Antibody variants against a bacteriocin immunity protein

The target is a bacteriocin immunity protein from Bacilli, or possibly one domain of it.

Target sequence: MRKLNWFSGGTERSDQAETIIHDLLNQLPSELRTAPLQKVLTSYLKELERKDTSVPLILSRMNLDIAKTIRNNKINLTEFQSQKLKELTNLSSIRYGY

Starting antibody Fv: VH: QVQLQESGPGLVKPSETLSLTCTVSGFSVSSYYLHWVRQAPGKGLEWLGVILNSGSPNYNTPFTSRLTISVDTSKNQFSLKLSSVTAADTAVYYCARMSARGLTHWGQGTLVTVSS VL: EIVLTQSPDFQSVTPKEKVTITCRASQSEGISLHWYQQKPDQSPKLLIKHAFIQMSGIPSRFSGSGSGTDFTLTINSLEAEDAATYYCQQQKSSPATFGQGTKLEIK

Folding the sequences together gives this model.
Amino acid sequence: MRKLNWFSGGTERSDQAETIIHDLLNQLPSELRTAPLQKVLTSYLKELERKDTSVPLILSRMNLDIAKTIRNNKINLTEFQSQKLKELTNLSSIRYGY
Amino acid sequence: QVQLQESGPGLVKPSETLSLTCTVSGFSVSSYYLHWVRQAPGKGLEWLGVILNSGSPNYNTPFTSRLTISVDTSKNQFSLKLSSVTAADTAVYYCARMSARGLTHWGQGTLVTVSS
Amino acid sequence: EIVLTQSPDFQSVTPKEKVTITCRASQSEGISLHWYQQKPDQSPKLLIKHAFIQMSGIPSRFSGSGSGTDFTLTINSLEAEDAATYYCQQQKSSPATFGQGTKLEIK
């Protein structure tokens, strides 16, 4: 376990999402089964950085794509990965301005 | 707009304490990880440490006994103190704000010379 | 501590050429590798974070790739304004560390 927790460096929902996605990508093995999930996460990480559309809409699409990708590829998640995905889902359900 | 600016004495005598302040605007010092980075003349970047809010700072290993990073939320500032300086501590000192693990905003830098 | 080794240390380049700078980490760091540009007498500027995510406002000719221990910054068609020193940085584990830098000059 790392001793130092590195926050995203702010309270913005997009920064929090980018940090969660970064942590997920660092924990995903480079394997054929998980490669589609890596591609989905990478694509949304790029979209969040562009900041050219509503963050709640980006998160909503992303969570659906992630769930579909995990199901279609029968990806087994670790406890860490499951917790990070739960955190990411919770960001999308936060009402605007929380 | 987000801005950071370093200030402090440009000349410090050997064995004394180097003291710098970073004044920020456009955000609260309590809401972001804030870093100090330095660069000796003609050399590369060296990470010194980081702080979040009034929490415990984290220092680069060679500096743990000499470096103090602290936050003053009432002035929207954070600071660096480096004790027992030598000529090896002569550098440009930068403060920086982190966002999503990248150092996205930097101060202009201030040169501190350690000399008699 | 993760040591980052950049290559080359220095390169003299002609405009419109493709430039590749490498960064090798002493331990795997996933995608926790960032690239900065520093022009003479200026502060560093974040170009790429998470190995491959181009920052907003950065020209499309800059791209990053790699993961684990081997990372690359590519400038696809160099412009004169790209003359600078480039640094990689890791933030996977404390202490955060920088590579030694790669200086690009225009011929």

All structures and changes in binding described here are computed predictions, and none has been measured.

The first variant, LC S32->T + LC Q54->H, leaves predicted binding about the same (LC and HC mark the antibody's light and heavy chains, each numbered sequentially). LC S32, in CDR-L1, hydrogen bonds to target H22 and N26. Threonine keeps the hydroxyl and these bonds, and its extra bulk rests against H22. In CDR-L2, LC position 54 only grazes target E49 as either glutamine or histidine. The starting sequence remains the working design, the best so far, on which each new variant is built and against which it is judged.

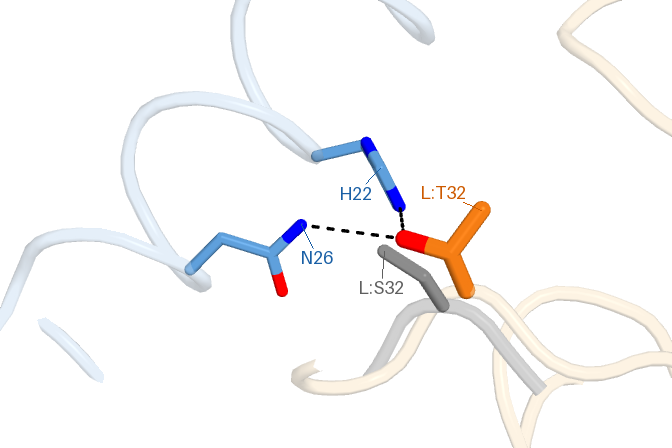
LC S32->T beside target H22 and N26, with the old side chain in gray, the new one in orange and target residues in blue. Here and below, any dashes link polar atoms that lie close in one sampled model; the text follows the consensus of the predictions, so the two can differ.

HC M98->W makes a far poorer predicted binder. The methionine, in CDR-H3, lies in light contact with the target loop from W6 to G9. With tryptophan there, the model cannot place the antibody on the target with confidence. A rigid double ring may be too large for a space that accommodates a flexible chain, and the methionine stays.

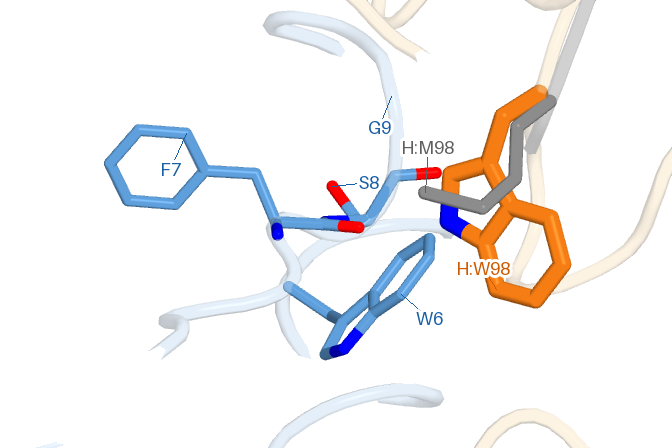
HC M98->W, overlaid on the working design's pose, with target W6, F7, S8 and G9.

With HC T104->S + LC E29->I, the modelled interaction gets stronger. HC position 104, in CDR-H3, has no consistent contact with the target before or after, and LC position 29, in CDR-L1, just brushes target N26 in both forms. Elsewhere, HC A100 gains contact with target D15. The mutated residues' own contacts do not explain the improvement, which may come from a change in how the loops sit. Neither mutation can be credited alone, and both enter the working design.

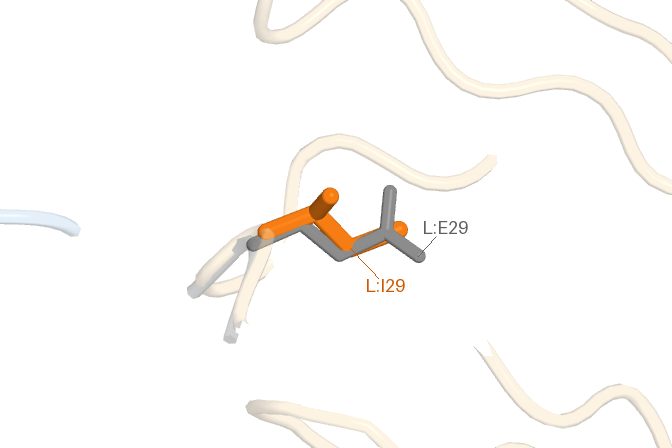
LC E29->I, with no target residue near enough to be drawn.

LC F52->E + LC M55->K is predicted to be harmless but brings no gain. Both positions are in CDR-L2. The phenylalanine lies against target T42 and L45, whereas glutamate keeps only T42. The methionine rests on target E49, which lysine scarcely reaches. Lysine near glutamate might suggest a salt bridge, but opposite charges also need the right geometry, and none appears here. The pair is not kept.

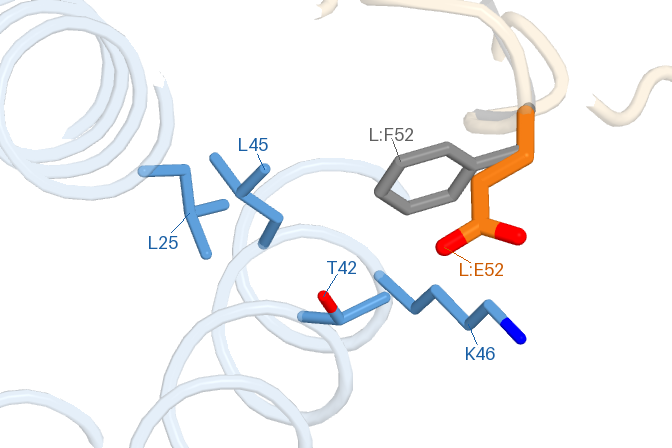
LC F52->E with target L25, T42, L45 and K46.

LC Q91->T is predicted to strengthen binding. The glutamine, in CDR-L3, makes no lasting contact with the target, while threonine lightly touches target F7. So faint a contact is an incomplete explanation, though a shorter, branched side chain may fit better beside the aromatic ring. The working design takes up LC T91.

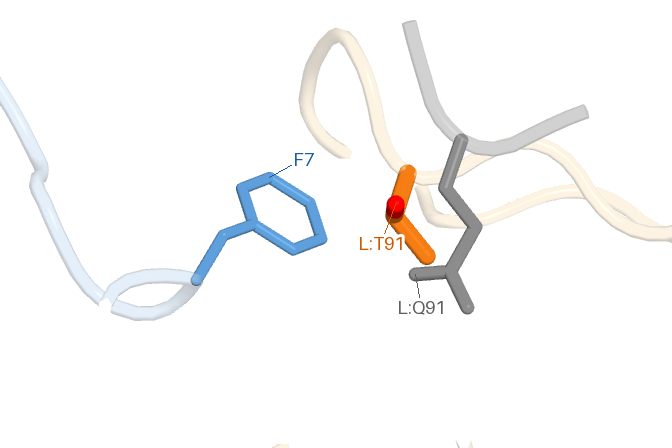
LC Q91->T next to target F7.

The variant LC I31->L is much less likely to bind, by the model. In CDR-L1, the isoleucine sits against target H22 and L25 while its backbone hydrogen bonds to target N26. Leucine preserves that bond and the L25 contact but loses H22, and LC F52 also comes away from target L45. The two side chains have the same atoms and branch at different points, so this site seems to depend on shape as well as hydrophobicity. Isoleucine is retained.

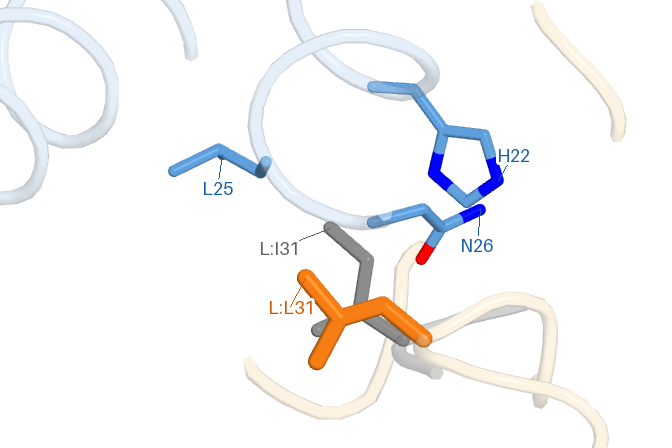
LC I31->L with target H22, L25 and N26.

HC L52->T gives a better predicted binder. The leucine, in CDR-H2, does not reliably meet the target, but threonine settles against target W6. Nearby HC S56 and HC N58 now contact W6 too, and HC M98 closes in on target S8. A plausible reading is that the smaller residue lets CDR-H2 gather around the tryptophan's broad ring. The mutation is carried forward.

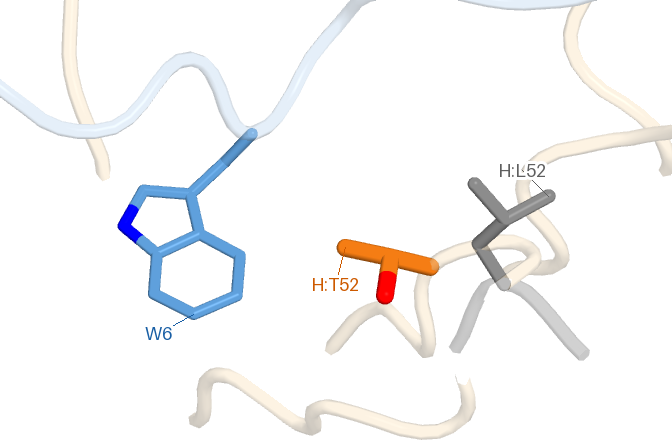
HC L52->T beside target W6.

HC P57->T makes little difference to the modelled interaction. This CDR-H2 position lies between residues that contact target W6, yet proline and threonine alike only skim it. The backbone restraint that proline supplies is apparently dispensable here. The working design is unchanged.

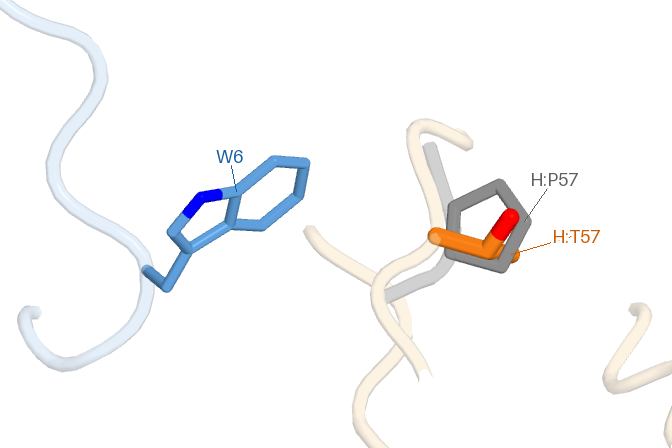
HC P57->T near target W6.

LC G30->L is predicted to weaken binding greatly. The glycine, in CDR-L1, hardly touches target N26, and leucine makes fuller contact with it, so the contacts alone do not explain the loss. Glycine takes up little room and permits backbone angles that other residues resist. Leucine may therefore crowd or strain the loop that presents LC I31 and LC S32, and it is not adopted.

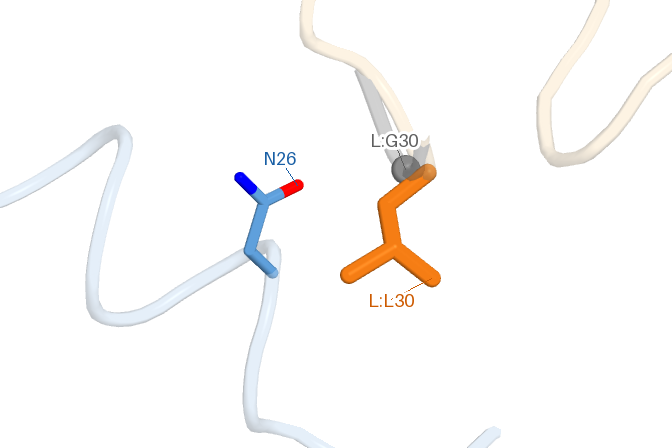
LC G30->L beside target N26.

With LC K49->S + LC S94->L, the modelled interaction gets much weaker. LC K49, a framework residue, forms salt bridges with target E18 and E49, while the short, neutral serine merely brushes target H22. In CDR-L3, LC S94 lies against target F7, and leucine meets W6 instead. The whole pose shifts: HC H35 and HC W47 lose target F7, and HC V50 lets go of target W6. New hydrogen bonds from HC Y33, HC N53 and HC A100, to target S8, G9 and H22 respectively, evidently do not compensate. The lost charge, the added bulk or both could be responsible, and neither mutation is kept.

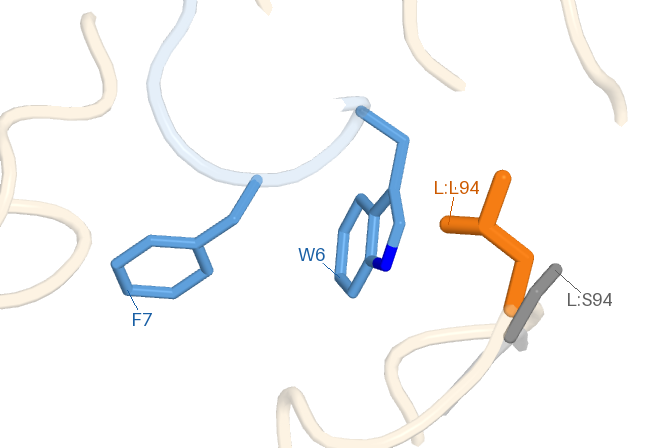
LC S94->L with target W6 and F7.

LC A96->S is about as likely to bind as the working design, by the model. Either small side chain at this CDR-L3 position lies against target F7. The added hydroxyl seems to fit without contributing anything, so alanine stays.

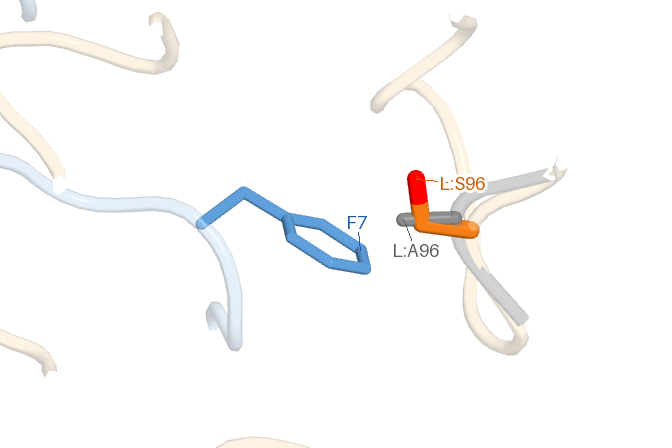
LC A96->S next to target F7.

HC A100->Y + HC R101->G is predicted to be very harmful. In CDR-H3, HC A100 makes a backbone-to-backbone hydrogen bond with target G9 and tucks against target E18. HC R101 hydrogen bonds to target N5 and H22, lies along F7 and H22, and forms a salt bridge with D23. The variant has no reliable bound arrangement. Tyrosine may be too bulky for so close an approach, and glycine removes the arginine's reach and charge, but their effects cannot be separated. Both are set aside.

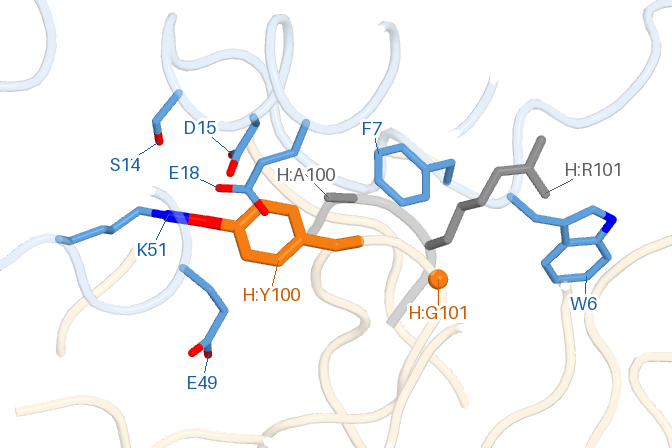
HC A100->Y + HC R101->G among target residues including W6, F7, D15, E18 and E49.

HC S56->D leaves the predicted strength of binding essentially level. Aspartate contacts target W6 from CDR-H2 just as serine does, which suggests that a small polar residue serves here with or without a charge. The working design keeps its serine.

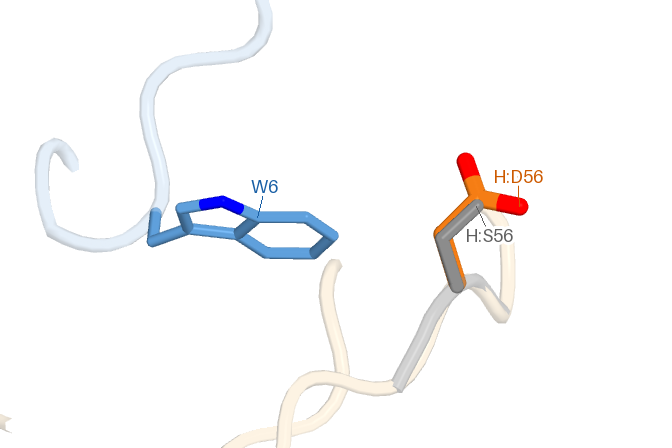
HC S56->D beside target W6.

HC Y33->S is neither a better nor a poorer predicted binder. The tyrosine, in CDR-H1, spreads across target W6, F7 and S8. Serine instead hydrogen bonds to the backbone of W6, and its own backbone pairs with that of target G9. Meanwhile, HC S56 loses target W6 and HC M98 loses target S8. The new hydrogen bonds appear to offset the lost packing, and with no net gain the tyrosine remains.

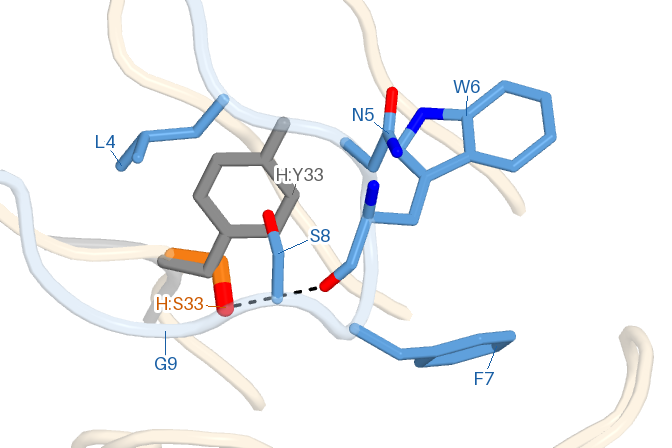
HC Y33->S with the target stretch from L4 to G9.

HC A100->K + LC F52->T makes the antibody far less likely to bind, by the model. Beforehand, HC A100 sits close to target G9 and E18, and LC F52 touches target T42. Afterwards, the complex is too uncertain for contacts to be read. LC position 52 accepts glutamate in an earlier pair, whereas both variants that enlarge HC A100 fare badly. This points toward crowding at the alanine, despite the acidic target residues nearby, although no variant isolates it. The pair is dropped.

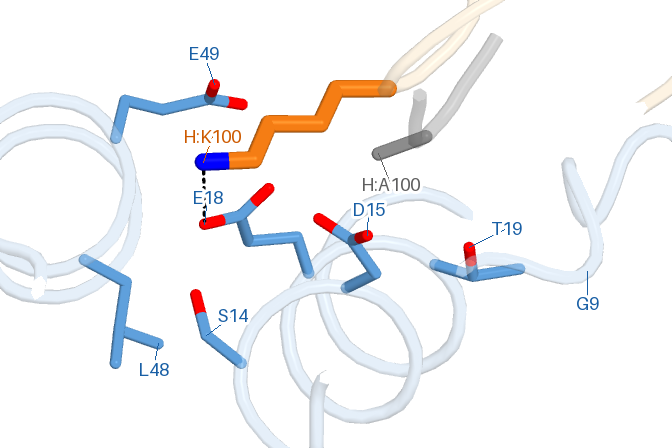
HC A100->K among target residues including G9, D15, E18, T19 and E49.

HC R101->T + LC I53->R is predicted to weaken binding severely. HC R101 links the target's loop, at N5 and F7, to its helix, at H22 and D23. LC I53, in CDR-L2, nestles against target L45, K46 and E49. With both replaced, the model finds no convincing placement for the antibody. Threonine cannot supply the salt bridge to D23, and a long, charged arginine may fit poorly beside L45. Either could account for the result, and neither goes forward.

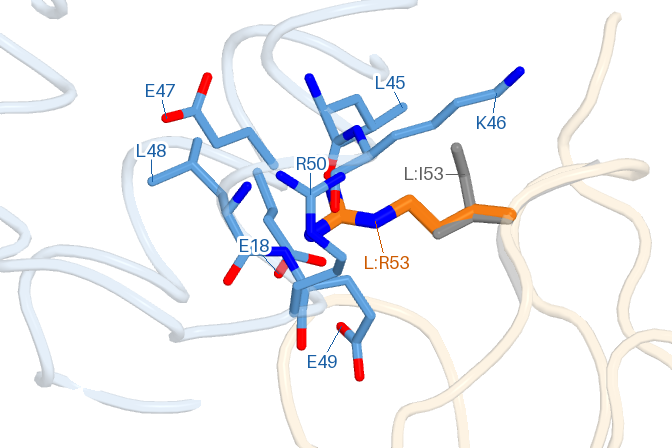
LC I53->R, overlaid on the working design's pose, with target E18 and L45 through R50.

With HC V50->I + LC I53->L, the modelled interaction holds about steady. In CDR-H2, isoleucine keeps the valine's contact with target W6 and also reaches F7. Leucine at LC position 53 preserves the contacts with target L45, K46 and E49. Elsewhere, HC Y32 gains target E12 and LC F52 gains target L25, while HC Y33 loses target F7 and S8 and HC M98 loses S8. These conservative mutations seem to redistribute the packing without improving it, so the working design stands.

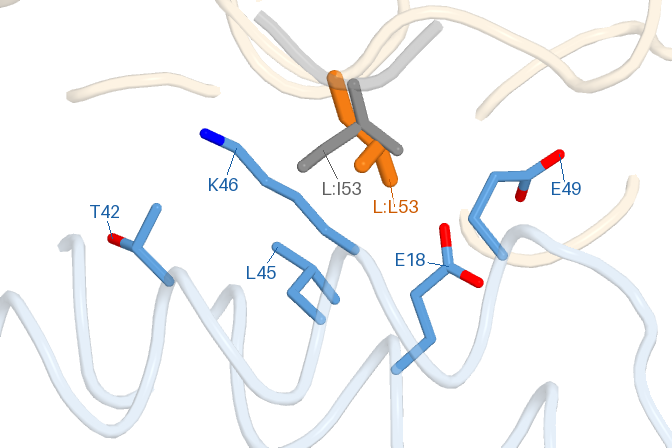
LC I53->L with target E18, T42, L45, K46 and E49.

The best design overall carries HC L52->T + HC T104->S + LC E29->I + LC Q91->T. It is a far better predicted binder than the starting antibody, and its interface is modelled with confidence.

Final design: VH: QVQLQESGPGLVKPSETLSLTCTVSGFSVSSYYLHWVRQAPGKGLEWLGVITNSGSPNYNTPFTSRLTISVDTSKNQFSLKLSSVTAADTAVYYCARMSARGLSHWGQGTLVTVSS VL: EIVLTQSPDFQSVTPKEKVTITCRASQSIGISLHWYQQKPDQSPKLLIKHAFIQMSGIPSRFSGSGSGTDFTLTINSLEAEDAATYYCQQTKSSPATFGQGTKLEIK

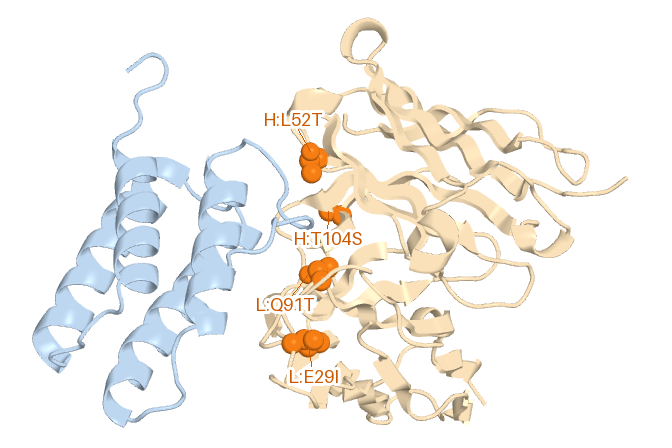
The whole final complex, with the target in pale blue, the antibody in pale orange and side chains that differ from the start as orange spheres.

The predictions favor a binder that encloses the aromatic W6 and F7 of the target's loop while also holding its helices. Target W6 is met by HC Y33, V50, T52, S56 and N58. Target F7 is surrounded by HC Y33, H35, W47, M98 and R101, together with LC T91, S94 and A96. Compact threonines are preferred at HC 52 and LC 91, and methionine over tryptophan at HC 98. There is latitude at HC 56, HC 57 and LC 96, and at HC 33, where hydrogen bonds can apparently stand in for packing.

On the helices, the predictions favor isoleucine at LC 31 against target H22 and L25, with glycine before it and a small hydroxyl side chain after it to bond with H22 and N26. A branched hydrophobic residue at LC 53 suits the patch around target L45. The favored design also answers the target's acids with positive charge, HC R101 for D23 and LC K49 for E18 and E49, and keeps a small alanine at HC 100, although the evidence for these positions comes only from paired mutations. The changes to avoid, by the model, are extra bulk at HC 98, LC 30 and probably HC 100, leucine at LC 31, and probably the removal of either positive charge.